# Shaping a nanobody against a Deinococcus YbjN domain

The target was a YbjN domain-containing protein from Deinococcus, possibly one domain of a larger chain. Its binding site spanned a set of strands and their adjoining loops, where tyrosines lay among acidic and basic side chains.

Target sequence: MKRNLLPLPLFLATLSLTALAPAHAVTADVLDARPASLVKVLSDEGYKPELRPGDDKTQPSIALKVSGDTIYLYFSGCENGLCRRVTASNGFEFPKDRGGLTKMLAGWNAEWYSQAYEDKDGVYLDASYMLTGGYTKANFTAWFDAYLEDYGDFGEKLY

The binder was a 126-residue nanobody with three binding loops, CDR1, CDR2 and CDR3.

Starting sequence: DVQLVESGGGLVQAGGSLRLSCAASGFTISFGYMYWGRQAPGKGREWVSGIDGRSGSTAYASSVKGRFTISRDNAKNTLYLQMNNLKPEDTALYYCVKEKGGRGPSSTFEDGDDYWGQGTQVTVSS

Structure prediction before any mutation:
Amino acid sequence: MKRNLLPLPLFLATLSLTALAPAHAVTADVLDARPASLVKVLSDEGYKPELRPGDDKTQPSIALKVSGDTIYLYFSGCENGLCRRVTASNGFEFPKDRGGLTKMLAGWNAEWYSQAYEDKDGVYLDASYMLTGGYTKANFTAWFDAYLEDYGDFGEKLY
Amino acid sequence: DVQLVESGGGLVQAGGSLRLSCAASGFTISFGYMYWGRQAPGKGREWVSGIDGRSGSTAYASSVKGRFTISRDNAKNTLYLQMNNLKPEDTALYYCVKEKGGRGPSSTFEDGDDYWGQGTQVTVSS
């Protein structure tokens, strides 16, 4: 592709003008990486999350019902009650006709932002969210809504 | 169809041991959360012990911690509860539960309760 290199145009002289548009300022609290903070986010959104503490070998998780299914969220990288990441990871039984399953999963992973994979027991759909550095309710909720949409769409494609 | 069939209950003297089994069919126990509950005569249901199929995390009620061990055999699709140092207070109907979750060819999209077994009776004599 042939390109004429333009300097990044500074059309800003005209834009700053215009100060015309009313701007909406969004002030959002940044939440910490404690599992309890995320439980509160989910509760505020109308879910009924249940925090499940880990043991000496495992990290905490959250379980919540969505449309009759239990959706699980798993924390990882936890130290002193602060966790680096949370992963939605939920399983599907193998379809009756498993022909083409590997190709279907490869196609999913090439086009969608959640990760699908199989193991000996079935198929999983995963997506991860970084908690390190803080997050807003709106950002987490957008990510979680997208995962739930993928969860439904993936189930329809799998069967 | 999801089925949970408990076995291994019986009469045992205090201090004894029993191992309960829960044979699962219609779903893979590697998914989601399963647990044992119990209901003693004249009392409500009590959560006893659970296991997360994904992480392997286990949890126990304080009344049984150190005496009971939950485990599973994924190849047999079976959940276990090893109960040691049994006390008369452990007398109850014991049942296994699978949290509804994961989808399969026969899954529905409607709301519903978790899946429950019929239970197996454990009686601990003093």

Every structure and binding outcome here came from computation, with nothing measured in the lab. Each design was made from the running best, the top sequence up to that point. Residues are numbered sequentially along each chain, without an antibody numbering scheme.

## CDR3 and the surface around target Tyr72

The first design, R103I, replaced a CDR3 arginine that formed a salt bridge with target Asp69, rested against Phe92 and Tyr151, and made backbone hydrogen bonds to Gly91, Glu93 and Tyr159. Predicted affinity went up, and this became the running best. Ile103 only grazed those same residues, so the contacts did not explain the gain. Possibly the arginine had paid more to shed its surrounding water than its bonds returned.

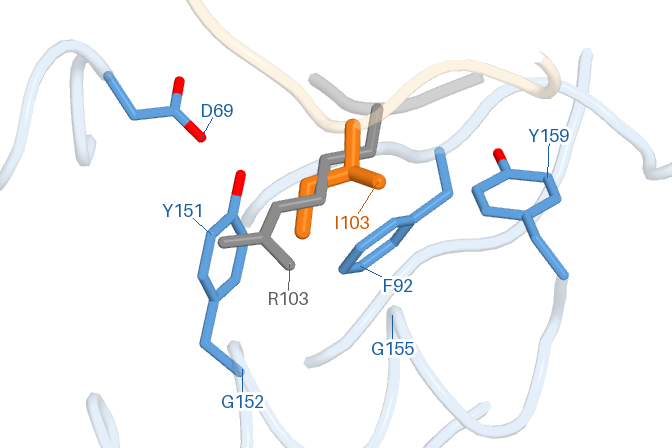
R103I beside target Asp69, Phe92, Tyr151 and Tyr159, with the old side chain gray, the new one orange and target residues blue. In every panel, a dashed line is a polar contact in that particular model; the description keeps to bonds found in a majority of the models.

E99I changed a CDR3 glutamate that paired with target Arg52, hydrogen-bonded to Tyr72 and touched Thr70, while lying near the like charge of Glu50. Computed affinity fell far below that of the running best. The variant could not be placed reliably on the target, suggesting that the glutamate's polar bonds outweighed any repulsion.

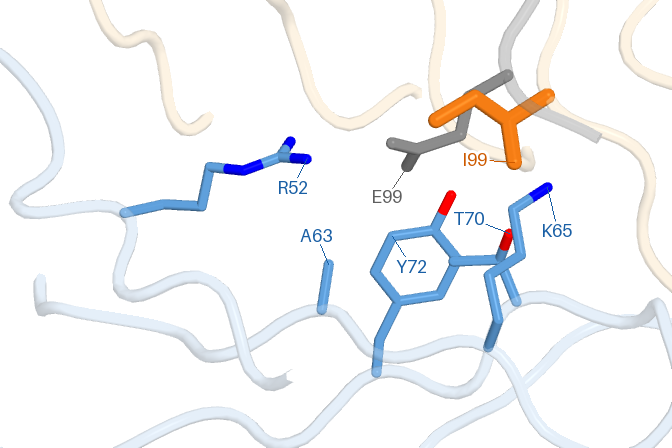
E99I among target Arg52, Lys65, Thr70 and Tyr72.

G102P put proline in place of a CDR3 glycine whose backbone hydrogen-bonded to target Asp69. This design was predicted to bind more loosely and was set aside. Pro102 merely brushed target Asp69, Gly91 and Phe92. Proline lacks a backbone NH and restricts how a loop bends, either of which could have cost the bond.

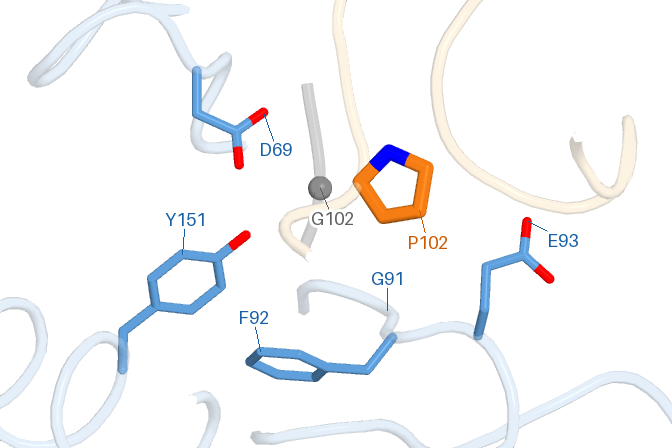
G102P near target Asp69, Gly91 and Phe92.

In CDR1, G32L enlarged a glycine that lightly touched target Tyr72. With leucine present, the modelled hold stayed about the same, and the running best was kept. Leu32 also just skimmed Tyr72. Elsewhere, binder Phe109 gained packing against target Asp69 while binder Ser30 lost its packing against target Asp121, perhaps an even trade.

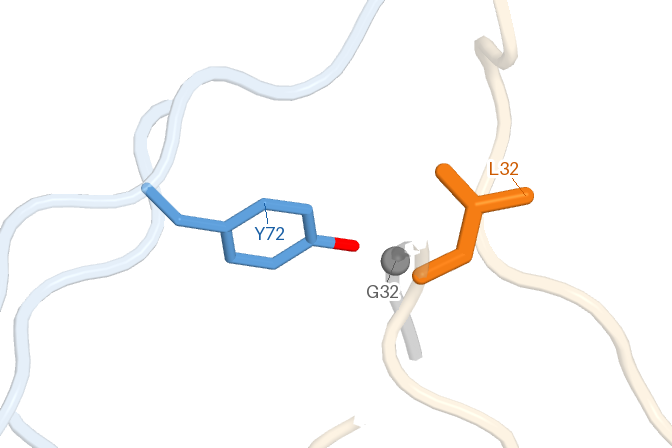
G32L next to target Tyr72.

E99G removed the CDR3 side chain that bonded to target Arg52 and Tyr72. Predicted affinity went sharply down, and no dependable binding arrangement emerged. Since bulky isoleucine and tiny glycine fared alike, the likely problem was the missing carboxylate rather than size.

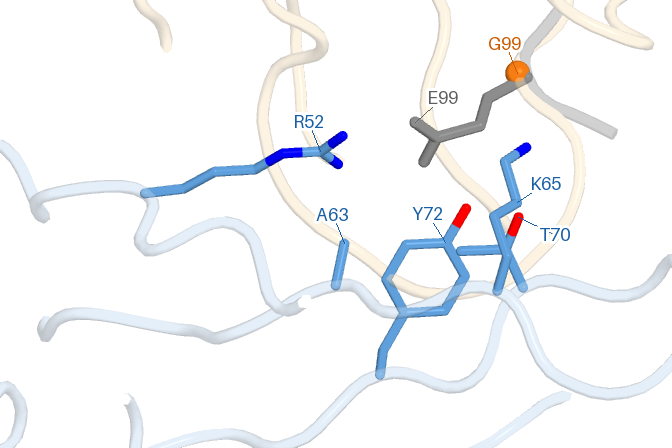
E99G laid onto the earlier design's pose, with target Arg52, Thr70 and Tyr72.

G32E put an acid at the CDR1 glycine on the fringe of target Tyr72. Relative to the running best, computed affinity fell steeply. Glu32 found no lasting partner on the target. Leucine had been tolerated here, so an unpaired negative charge near an acid-rich surface was a likelier cause than bulk.

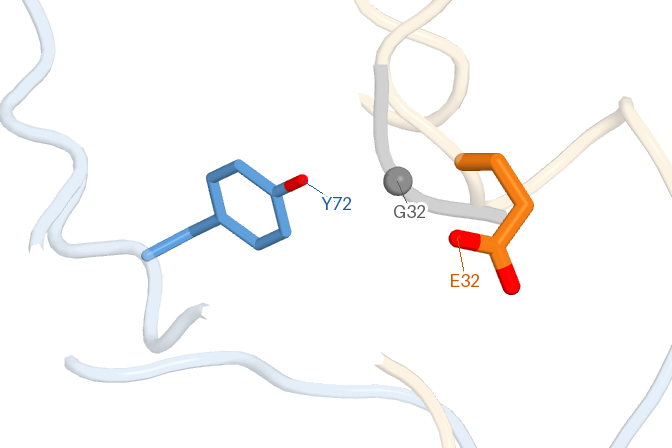
G32E next to target Tyr72.

## CDR1, CDR2 and the region around target Tyr74

D52N swapped a CDR2 aspartate, which lay against target Tyr74 and hydrogen-bonded to it, for its neutral amide. The design was predicted to bind far more loosely, and its position on the target became uncertain. Asparagine has nearly the same shape, so the charged carboxylate, a stronger acceptor for a tyrosine hydroxyl, probably mattered.

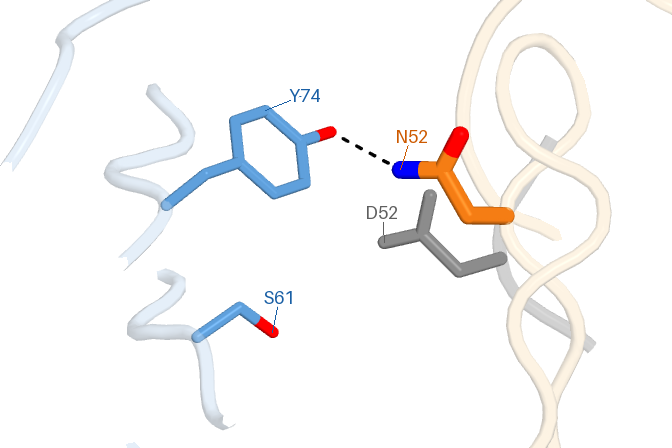
D52N with target Ser61 and Tyr74.

T28Y+R54A altered two loops. In CDR1, Thr28 hydrogen-bonded to target Glu93 and touched Asp121. In CDR2, Arg54 leaned on target Tyr74 and Tyr124, hydrogen-bonded to Ser89 and Tyr117, and formed a salt bridge with Asp126. With both mutations present, the modelled hold loosened greatly, and no convincing complex appeared. Losing the arginine's network was a plausible cause, but its effect could not be separated from that of the new tyrosine.

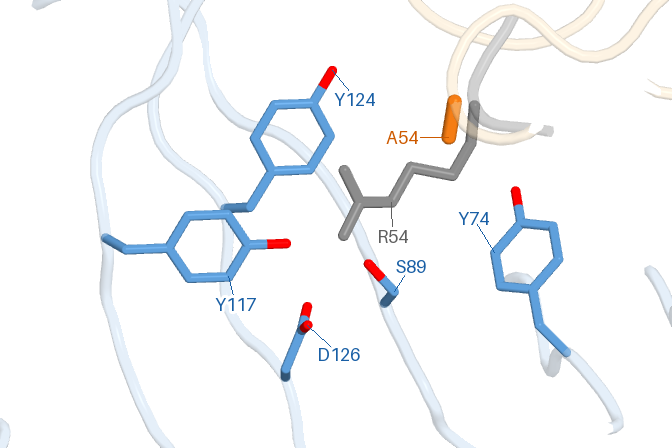
R54A among target Tyr74, Ser89, Tyr117, Tyr124 and Asp126.

## Along the CDR3 loop

K100P+S106D changed two CDR3 residues. Lys100 bonded through its backbone to target Thr70, whereas Ser106 had no consistent contact. Predicted affinity went up, and both mutations joined R103I in the running best. Pro100 kept the Thr70 bonds and added packing against target Lys65, which also gained a hydrogen bond to the backbone of binder Gly112. Asp106 had no regular partner in this model. Proline may have steadied the loop in its bound shape, although neither mutation was tested alone.

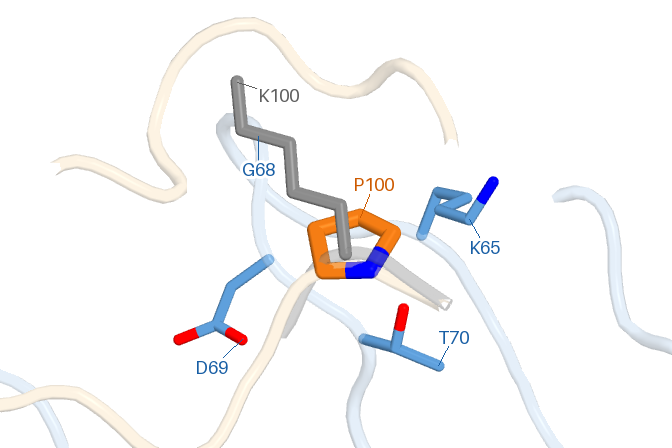
K100P beside target Lys65, Gly68, Asp69 and Thr70.

I103M exchanged the CDR3 isoleucine, which by then only grazed target Glu93, for flexible methionine. Computed affinity stayed about level with the running best, and isoleucine was retained. Met103 made only glancing contact with target Glu93 and Tyr159, suggesting that either uncharged side chain could fill this loosely engaged position.

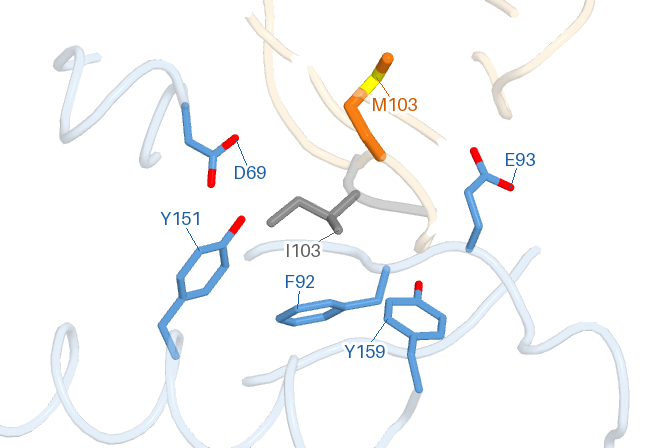
I103M near target Phe92, Glu93 and Tyr159.

## The flanks in CDR2 and CDR3

S57K lengthened a CDR2 serine that nestled against target Thr58 and hydrogen-bonded to it. This design was predicted to bind much more loosely. Lys57 still touched that threonine, but the hydrogen bond was gone. So were the contacts from binder Ser55, Thr58 and Gly112 to target Tyr74, Asp55 and Lys65, respectively. The long, charged side chain may have shifted how the whole nanobody sat.

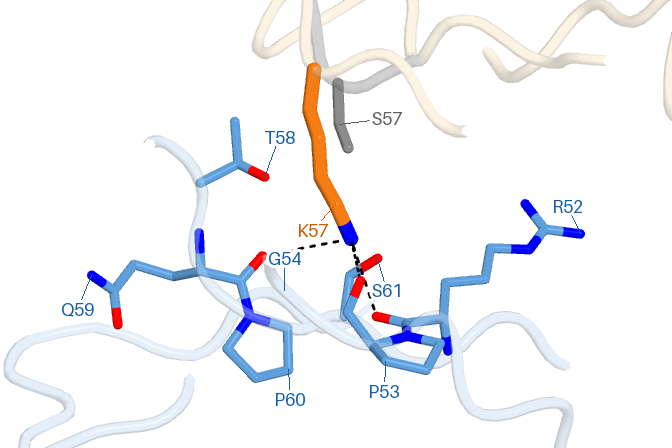
S57K near target Arg52, Gly54, Thr58 and Ser61.

D52G+D111S removed two binder acids: the CDR2 partner of target Tyr74, and a CDR3 aspartate that brushed target Gly68. With this pair present, the expected hold weakened drastically, leaving no trustworthy placement. The earlier D52N result pointed toward position 52, though a contribution from D111S could not be excluded.

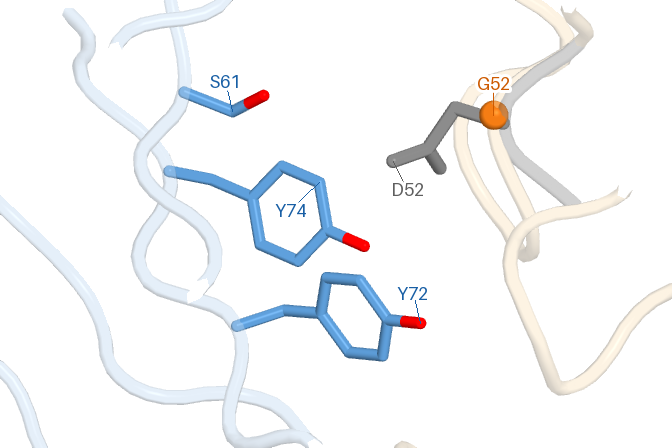
D52G laid onto the earlier design's pose, with target Ser61, Tyr72 and Tyr74.

D114T replaced the CDR3 aspartate that formed a salt bridge with target Lys65. Predicted affinity went far down. Thr114 made no persistent contact, and binder Gly112 lost its bond to the same lysine. The charge pair had probably positioned Lys65 for both interactions.

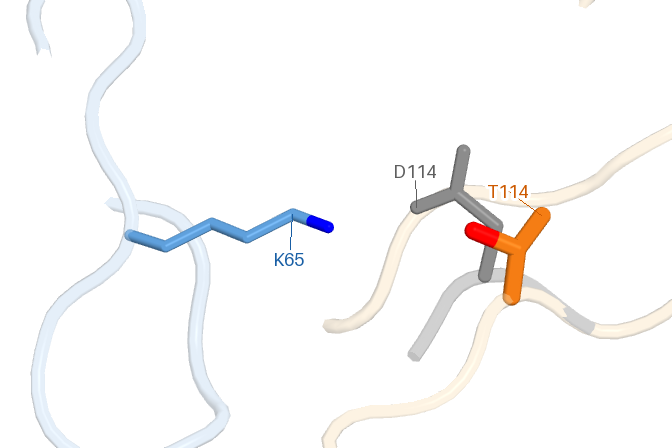
D114T beside target Lys65.

## The aromatic residues of CDR1

Y33W enlarged a binder tyrosine that lay against target Arg52 and Tyr72 and made a backbone hydrogen bond to the latter. Computed affinity fell far below that of the running best. Trp33 kept all those contacts, and binder Glu99 even gained packing against target Thr70, so the contacts left the drop unexplained.

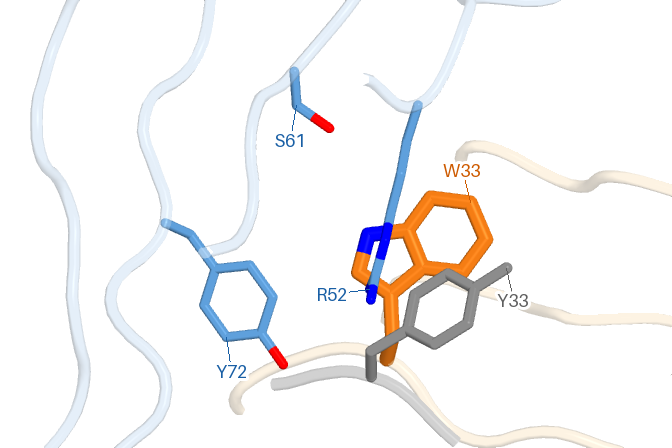
Y33W with target Arg52, Ser61 and Tyr72.

F31L trimmed a binder phenylalanine that spread across target Gly91, Phe92, Glu93, Asp121, Gly122 and Tyr124. The design was predicted to bind more tightly and became the running best. Leu31 packed only against Glu93 and Tyr124. Binder Glu99 gained packing against target Thr70, while binder Ser30 and Ser55 lost theirs against target Asp121 and Tyr74. The smaller hydrophobic side chain may have fitted with less strain, though the contacts alone did not show why it helped.

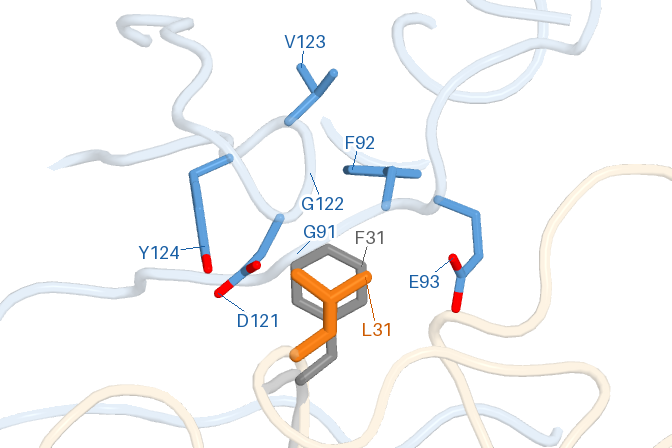
F31L among target Gly91, Phe92, Glu93, Asp121 and Tyr124.

## The whole interface

The overall best design carried F31L+K100P+R103I+S106D. It was predicted to bind far better than the starting nanobody, with a confidently modelled interface in which binder Asp106 now formed a salt bridge with target Lys96.

Final sequence: DVQLVESGGGLVQAGGSLRLSCAASGFTISLGYMYWGRQAPGKGREWVSGIDGRSGSTAYASSVKGRFTISRDNAKNTLYLQMNNLKPEDTALYYCVKEPGGIGPDSTFEDGDDYWGQGTQVTVSS

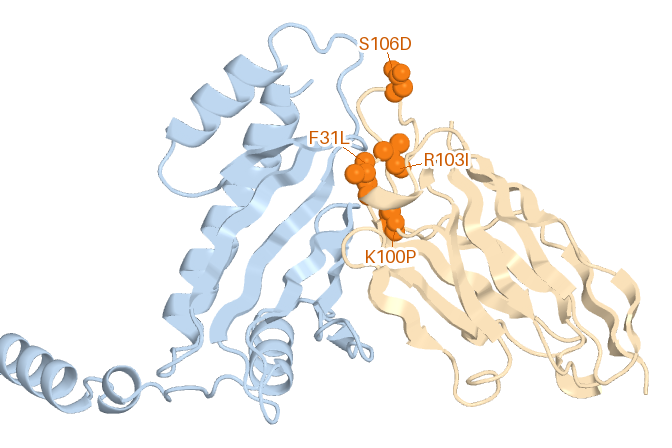
The final complex, with the target pale blue, the binder pale orange and side chains that differ from the start as orange spheres.

Against this target, the predictions favored binder acids with specific partners: Asp52 for target Tyr74, Glu99 for target Arg52 and Tyr72, and Asp114 for target Lys65. They also favored a small hydrogen-bonding serine at binder position 57 and tyrosine over tryptophan at 33. Binder Arg54 looked worth keeping for its broad network, although it was never changed alone.

Around those anchors, the preferred binder had leucine at 31, glycine at 102, uncharged isoleucine or methionine at 103, and Pro100 together with Asp106. The predictions argued against removing the anchoring acids or introducing glutamate at 32, lysine at 57 or proline at 102. Even conservative swaps at the anchors were costly in the models, while positions 31 and 103 did better with side chains that touched less of the target.